# Substitutions in a minibinder against a DUF4404 family protein

The surface covered by the binder was a largely helical face of a DUF4404 family protein from Paracoccaceae. Acidic side chains lined one part of it, beside a hydrophobic strip that ran into the C-terminal loop. The structures and binding effects described here were all computed, and none was measured.

Target sequence: MPTQQLTSRMEHIRTRLAGPHNDIEGLHDAVQILIEDLKRHHDAVPTDLRMAVDELEAEILEAFHDNLPV

Starting binder, 89 residues: SESPEAVAARRAKRRRMRERNKRLAKQFAEKKKRKYPGRAALIAEEVLAEEMEEEEEEDEDATDSEINAALQRMLNNINLNVMSYLARQ

The two are predicted to dock like this:
Amino acid sequence: MPTQQLTSRMEHIRTRLAGPHNDIEGLHDAVQILIEDLKRHHDAVPTDLRMAVDELEAEILEAFHDNLPV
Amino acid sequence: SESPEAVAARRAKRRRMRERNKRLAKQFAEKKKRKYPGRAALIAEEVLAEEMEEEEEEDEDATDSEINAALQRMLNNINLNVMSYLARQ
């Protein structure tokens, strides 16, 4: 069971994920830090946070792909 | 002066960025392999492996921008080698 502090941080991150992604890389790093903290406390990583990492990574890759002469 | 915690946080962020680069390069190579099987897929894997070895080199002075540039080079190298092979067929 996550602590109240970790639960509050998860809700804050979920609010950021639901809003505009003005700093995709910064948001991705913040989610990763939260996931590391959940694992350190032996808490389960919620599926929506894992999916958010995948989605943010896809956004990051698309930005780099736009700079490729494909 | 910068605290030990700030130094550790900065180093941890750079480590996360390098691990991210490895995941993204693997995803990109997998997309190429699914689209272009056979010899082209082997080329994608070979180039990915070479890029992964270069990512293991330490650069304590690398900036966030330089780490992002390294990802761009990894993707360019995979793409260029696969597309060049296909153009010769």

In the starting model, arginines on binder helix 1 faced the target's Glu25, Asp29, Glu36 and Glu57. Binder helices 1 and 3 together covered the strip formed by target Ile60, Leu61, Phe64 and Leu68. Each trial made one substitution in the incumbent, the best binder so far, and was judged against it.

## Trial 1: p.Leu24Phe

Leu24, on binder helix 1, lay against target Glu57, Ile60 and Leu61. Replacing it with phenylalanine was predicted to weaken binding, and leucine stayed. The ring met target Phe64 instead, with the binder in a different pose, suggesting that the original site could not accommodate it.

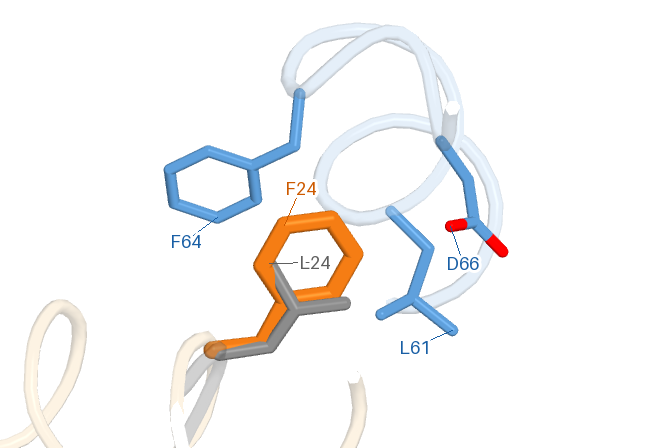
p.Leu24Phe near target Leu61, Phe64 and Asp66, with the old binder laid onto the new pose (old side chain gray, new one orange, target residues blue). Dashes in these pictures mark polar contacts in a single prediction; the discussion ignores those that don't recur across predictions.

## Trial 2: p.Gln27Arg

A turn further along, binder Gln27 only grazed target Glu57 and Leu61. Arginine here was predicted to improve binding, and the variant became the incumbent. It formed a salt bridge with target Asp54 and rested against Leu61. Its reach and charge probably helped in this background, though that need not make either essential.

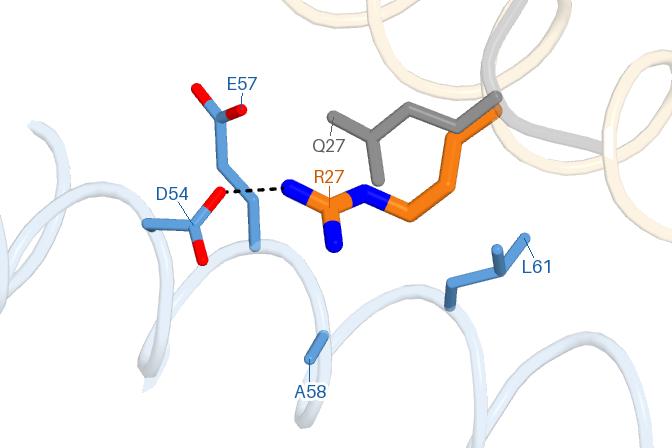
p.Gln27Arg with target Asp54, Glu57, Ala58 and Leu61.

## Trial 3: p.Gln72Tyr

On binder helix 3, Gln72 leaned on target Phe64. The change to tyrosine was expected to reduce affinity and was not kept. Tyrosine still touched Phe64, and helix 1 gained some contacts, but binder Asn68 and Leu71 came away from Phe64, and binder Phe28 from target Leu68. The bulky ring seems to have disturbed its neighbours' fit.

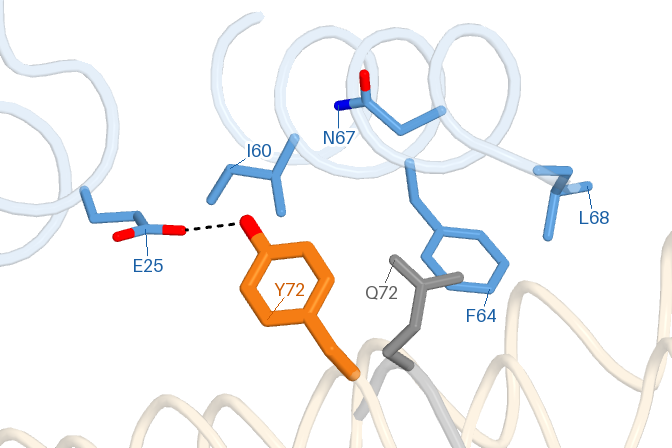
p.Gln72Tyr with target Glu25, Ile60, Phe64, Asn67 and Leu68.

## Trial 4: p.Leu71Phe

Binder Leu71 also sat against target Phe64. Phenylalanine in its place was predicted to strengthen binding and was carried forward with Arg27. The new ring kept the same partner, while binder Arg20 gained contact with target Ile60 and binder Leu75 eased away from target Leu61 and Phe64. Pairing aromatic rings may have given a better fit than leucine offered.

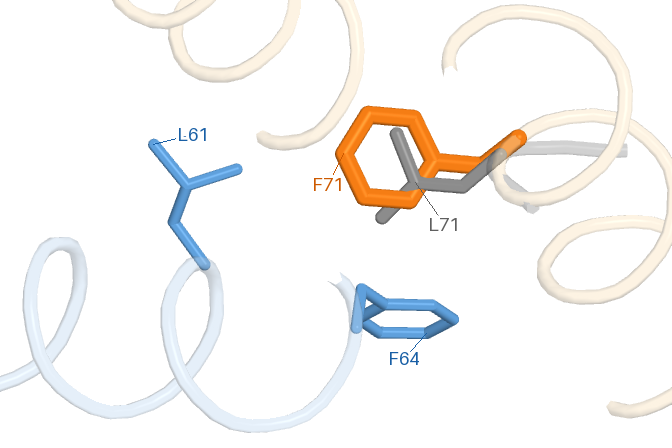
p.Leu71Phe beside target Leu61 and Phe64.

## Trial 5: p.Asn76Glu

Asn76, on binder helix 3, touched Leu68 in the target's terminal loop. Glutamate left predicted binding about the same, so the incumbent stood. The Leu68 contact persisted and apparently depended little on whether the side chain ended in an amide or a carboxylate.

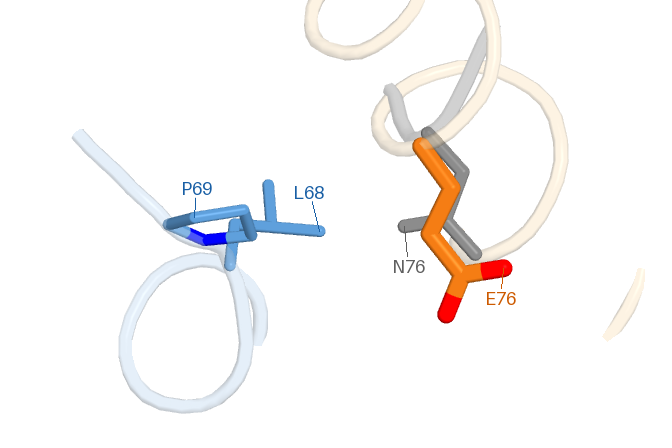
p.Asn76Glu beside target Leu68 and Pro69.

## Trial 6: p.Arg27Gln

Binder Arg27, which paired with target Asp54 and touched Leu61, was returned to glutamine. No appreciable change in affinity was expected, and arginine remained. Glutamine lost the salt bridge and only brushed target Glu57 and Leu61. With Phe71 now in the binder, arginine's earlier advantage was no longer evident, for reasons the contacts did not reveal.

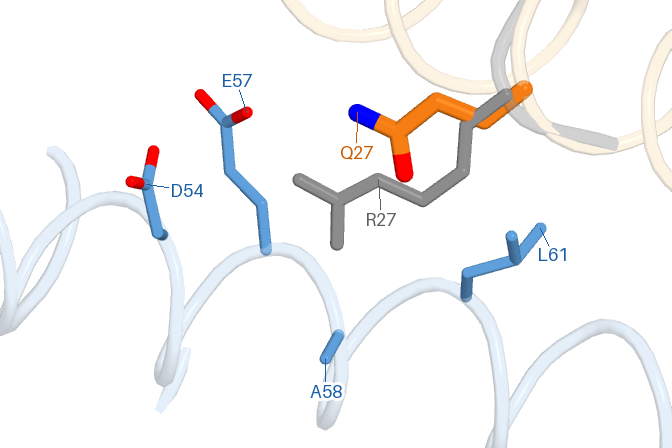
p.Arg27Gln with target Asp54, Glu57, Ala58 and Leu61.

## Trial 7: p.Leu75Phe

Leu75, on binder helix 3, now made only glancing contact with target Leu61, Phe64 and Leu68. Phenylalanine was predicted to impair binding severely and was discarded. It pressed more closely on Leu61 and Phe64, while binder Asn76 lost target Leu68. The ring may have acted as a wedge: a loosely contacting side chain does not necessarily have room to grow.

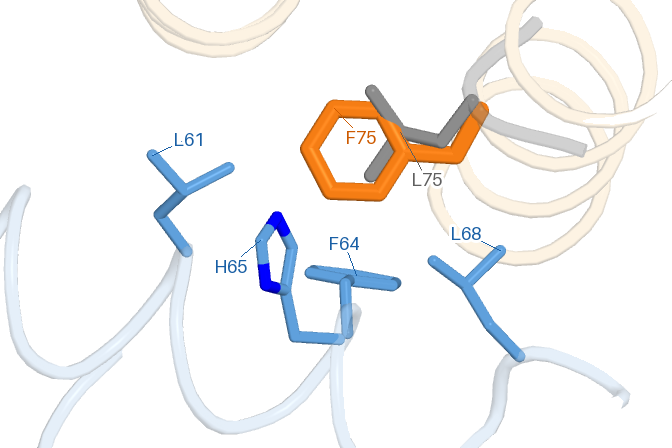
p.Leu75Phe among target Leu61, Phe64, His65 and Leu68.

## Trial 8: p.Arg16Trp

Arg16, on binder helix 1, formed salt bridges with target Asp29 and Glu36 and lay across Ile33. With tryptophan there, affinity was expected to fall sharply, and the incumbent was retained. The variant could not be placed reliably on the target, so its contacts were unknown. Losing a positive charge between those carboxylates was a plausible cause, perhaps compounded by the rigid indole.

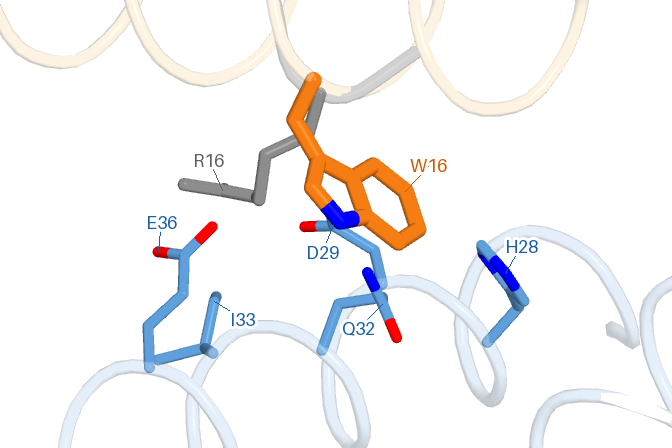
p.Arg16Trp laid onto the earlier design's pose, with target His28, Asp29, Gln32, Ile33 and Glu36.

## Trial 9: p.Arg27Leu

Leucine replaced binder Arg27, the partner of target Asp54 and Leu61. Predicted binding was essentially unchanged, and arginine stayed. Leucine preserved the Leu61 contact without the salt bridge. Like the glutamine variant, it suggested that the charge was dispensable in this background.

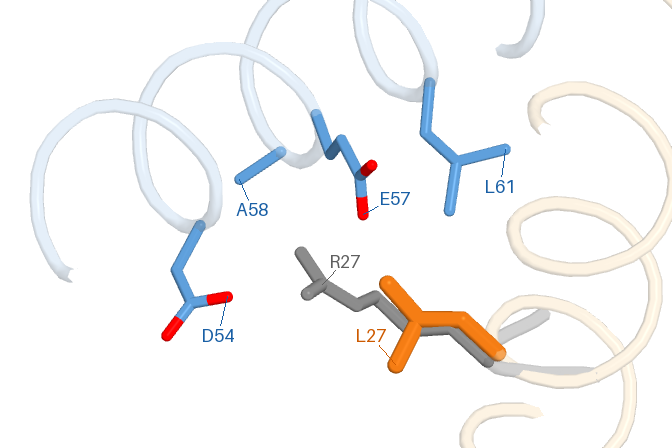
p.Arg27Leu with target Asp54, Glu57, Ala58 and Leu61.

## Trial 10: p.Arg23Phe

Binder Arg23 reached from helix 1 to form a salt bridge with target Glu57. Substituting phenylalanine was predicted to weaken binding greatly, so it was not adopted. No dependable model of the complex emerged. Presumably a nonpolar ring could not replace the glutamate's charged partner.

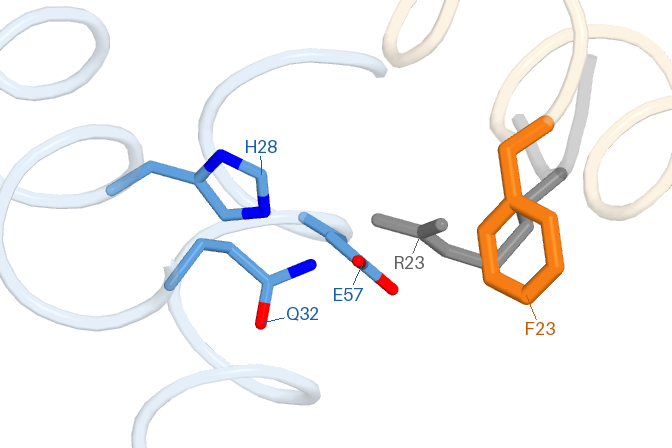
p.Arg23Phe with target His28, Gln32 and Glu57.

## Trial 11: p.Phe28Ile

Phe28, on binder helix 1, spanned target Leu61, His65 and Leu68. Isoleucine was expected to reduce affinity substantially, and the ring was retained. The smaller residue reached Leu61 and His65 but not Leu68. Although binder Arg27 gained a salt bridge to target Glu57, helix 3 loosened: Asn68 lost its hydrogen bond to target Glu25, Gln72 its bond to the target Phe64 backbone, and Asn76 its contact with target Leu68. The broad ring probably helped seat both helices.

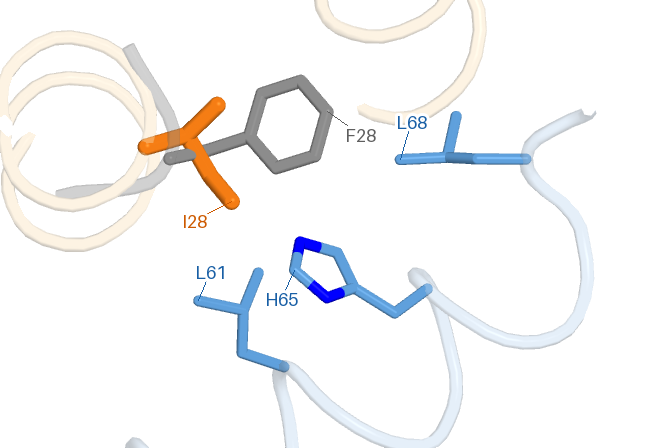
p.Phe28Ile against target Leu61, His65 and Leu68.

## Trial 12: p.Met17Ser

Met17, on binder helix 1, merely skimmed target Glu25. Shortening it to serine was predicted to impair binding markedly, and methionine stayed. Serine made no consistent target contact. The hydrogen bonds from binder Asn68 and Gln72 disappeared, and binder Phe28 left target His65, despite new contacts from binder Leu75 and Asn79. Methionine may support the binder's own helix packing, since its slight direct contact hardly explained the effect.

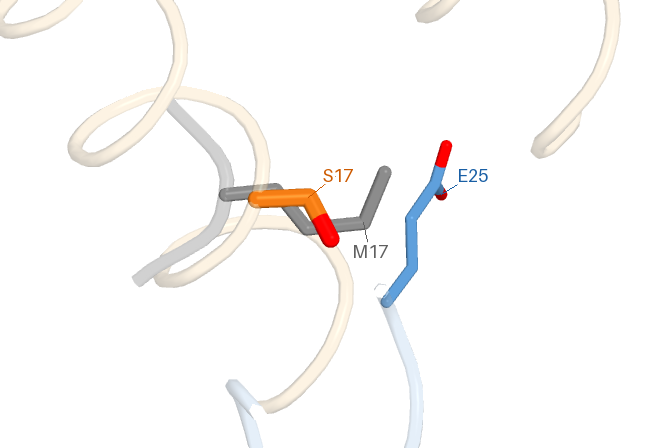
p.Met17Ser near target Glu25.

## Trial 13: p.Asn79His

Further along binder helix 3, Asn79 scarcely reached target Pro69. Histidine was expected to enhance affinity, and it joined Arg27 and Phe71 in the incumbent. It lay against target Leu68 and Pro69 and hydrogen-bonded to the Pro69 backbone. Binder Asn76 shifted from Leu68 to Pro69, which binder Leu80 also met. A polar ring likely suited this loop because it could engage both the nonpolar side chains and the backbone.

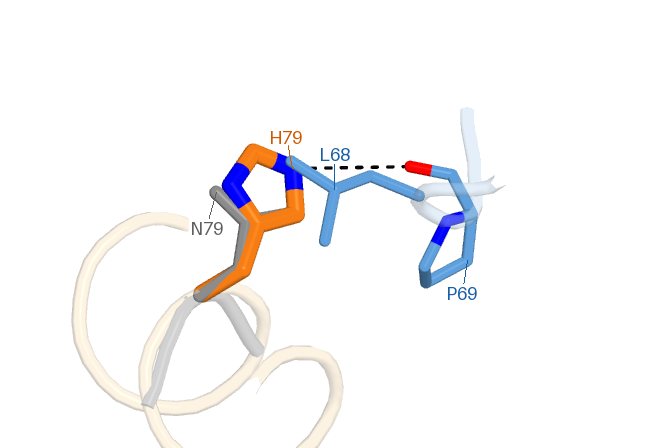
p.Asn79His beside target Leu68 and Pro69.

## Trial 14: p.Gln72Tyr

In this incumbent, binder Gln72 touched target Phe64 and Asn67 and hydrogen-bonded to the Phe64 backbone. Tyrosine was predicted to weaken binding greatly and was set aside. It retained only the packing against Phe64. Binder Arg20 lost target Glu25 and Ile60, and binder Asn68 lost Phe64; gains elsewhere, including a salt bridge from binder Lys31 to target Glu62, did not compensate. In both backgrounds, the ring appeared to displace surrounding contacts.

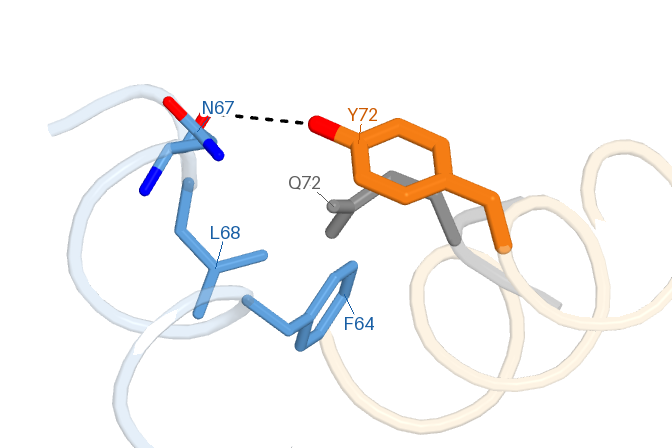
p.Gln72Tyr with target Phe64, Asn67 and Leu68.

## Trial 15: p.Lys32Gln

Lys32, on binder helix 1, had no persistent contact with the target. The change to glutamine was predicted to be roughly neutral, leaving the incumbent in place. Glutamine found no partner either, consistent with a position outside the interface.

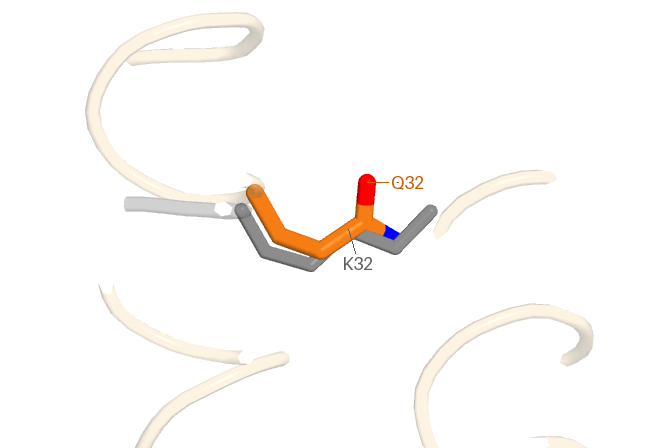
p.Lys32Gln, with no target residue close enough to be drawn.

## Trial 16: p.Arg16Asn

Asparagine replaced binder Arg16, which bridged target Asp29 and Glu36 over Ile33. This was predicted to impair binding, and arginine was kept. The short amide made only faint contact with those residues and target Gln32. Since neither a small nor a large neutral residue matched arginine, the site probably favored length combined with positive charge.

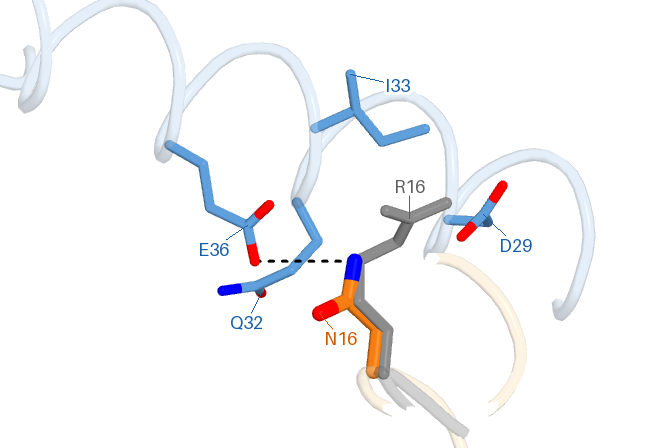
p.Arg16Asn with target Asp29, Gln32, Ile33 and Glu36.

## Trial 17: p.Arg20Met

Arg20, on binder helix 1, paired with target Glu25 and lay along His28 and Ile60. Reduced affinity was expected with methionine, so the incumbent stood. Methionine kept His28 and Ile60 and added target Glu57, but Glu25 lost both the salt bridge and its hydrogen bond from binder Asn68. It seemed to mimic arginine's aliphatic stem while leaving the polar network unsupported.

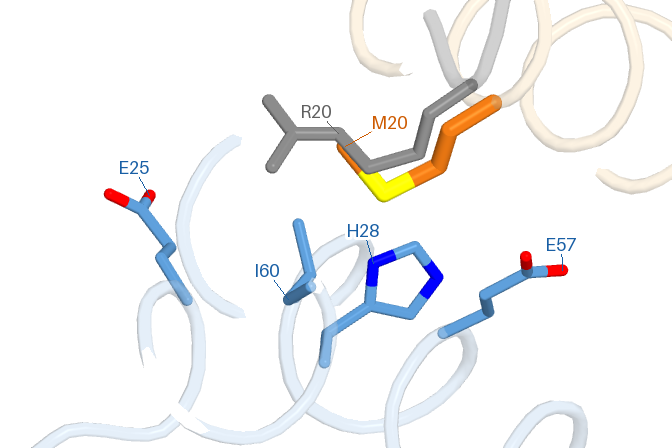
p.Arg20Met among target Glu25, His28, Glu57 and Ile60.

## Trial 18: p.Leu24Val

Binder Leu24 still nestled against target Glu57, Ile60 and Leu61. Trimming it to valine was predicted to weaken binding and was not carried forward. Valine fell short of Ile60, and binder Asn68 lost its hydrogen bond to target Glu25. Together with the phenylalanine variant, this pointed to a site matched to leucine's size and shape.

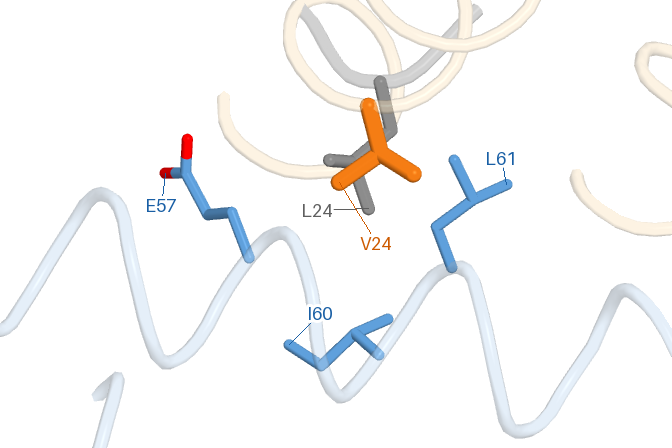
p.Leu24Val against target Glu57, Ile60 and Leu61.

## Trial 19: p.Leu75Phe

Binder Leu75, lightly touching target Leu61, Phe64 and Leu68, was changed to phenylalanine with binder His79 now present. The substitution was expected to reduce affinity, and leucine remained. The ring settled against Leu61 and Phe64, and binder Leu24 gained Phe64, but binder Arg27 lost target Asp54 and Leu61. Those Arg27 contacts had looked dispensable, so crowding was a likelier explanation for both phenylalanine trials at this position.

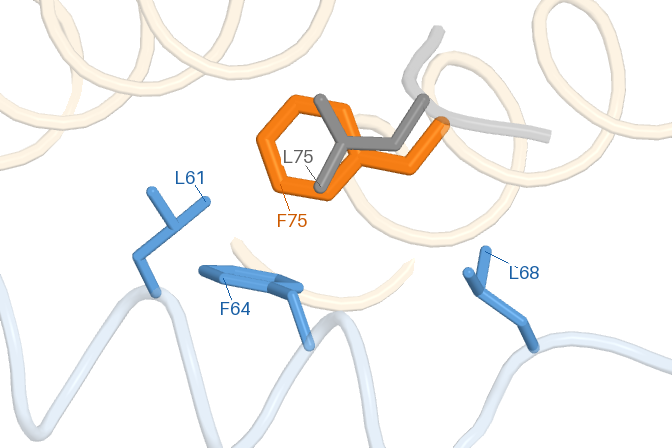
p.Leu75Phe among target Leu61, Phe64 and Leu68.

## The design carrying p.Gln27Arg, p.Leu71Phe and p.Asn79His

The best design overall was the incumbent established in trial 13. Together, its substitutions were predicted to strengthen binding greatly over the start, and its interface was modelled with confidence.

Final binder sequence: SESPEAVAARRAKRRRMRERNKRLAKRFAEKKKRKYPGRAALIAEEVLAEEMEEEEEEDEDATDSEINAAFQRMLNNIHLNVMSYLARQ

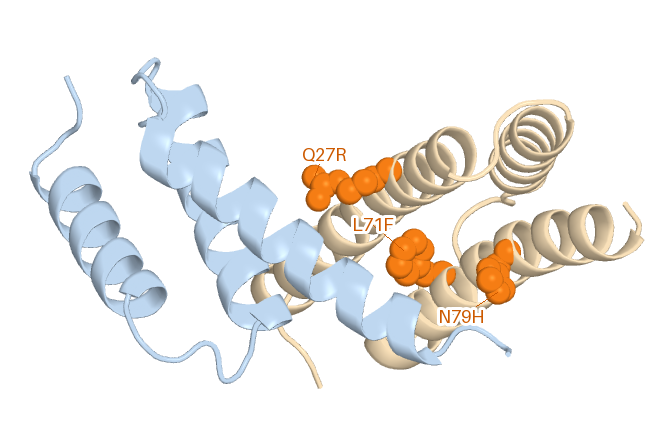
The whole final complex, with the target pale blue, the binder pale orange and the side chains that differ from the start as orange spheres.

## What this target wants from a binder

Over the acidic surface, the predictions favored long, positively charged side chains: binder Arg16 at target Asp29 and Glu36, binder Arg20 at target Glu25, and binder Arg23 at target Glu57. Every neutral replacement tried at these positions was predicted to impair binding. Binder position 27 was more permissive, as arginine helped initially but glutamine and leucine later matched it. Binder positions 32 and 76 each tolerated the one substitution tried.

Along the hydrophobic strip, the predictions favored particular shapes: leucine at binder positions 24 and 75, and phenylalanine at 28 and 71. Binder Gln72 and His79 combined packing with hydrogen bonds to the target backbone at Phe64 and Pro69, respectively.

The models argued against phenylalanine at binder positions 24 and 75, tyrosine at 72, and smaller residues in place of Leu24, Phe28 or the seemingly peripheral Met17. Added contact alone was a poor guide, and the favored designs fitted the strip and terminal loop while keeping the salt bridges of binder Arg16, Arg20 and Arg23 intact.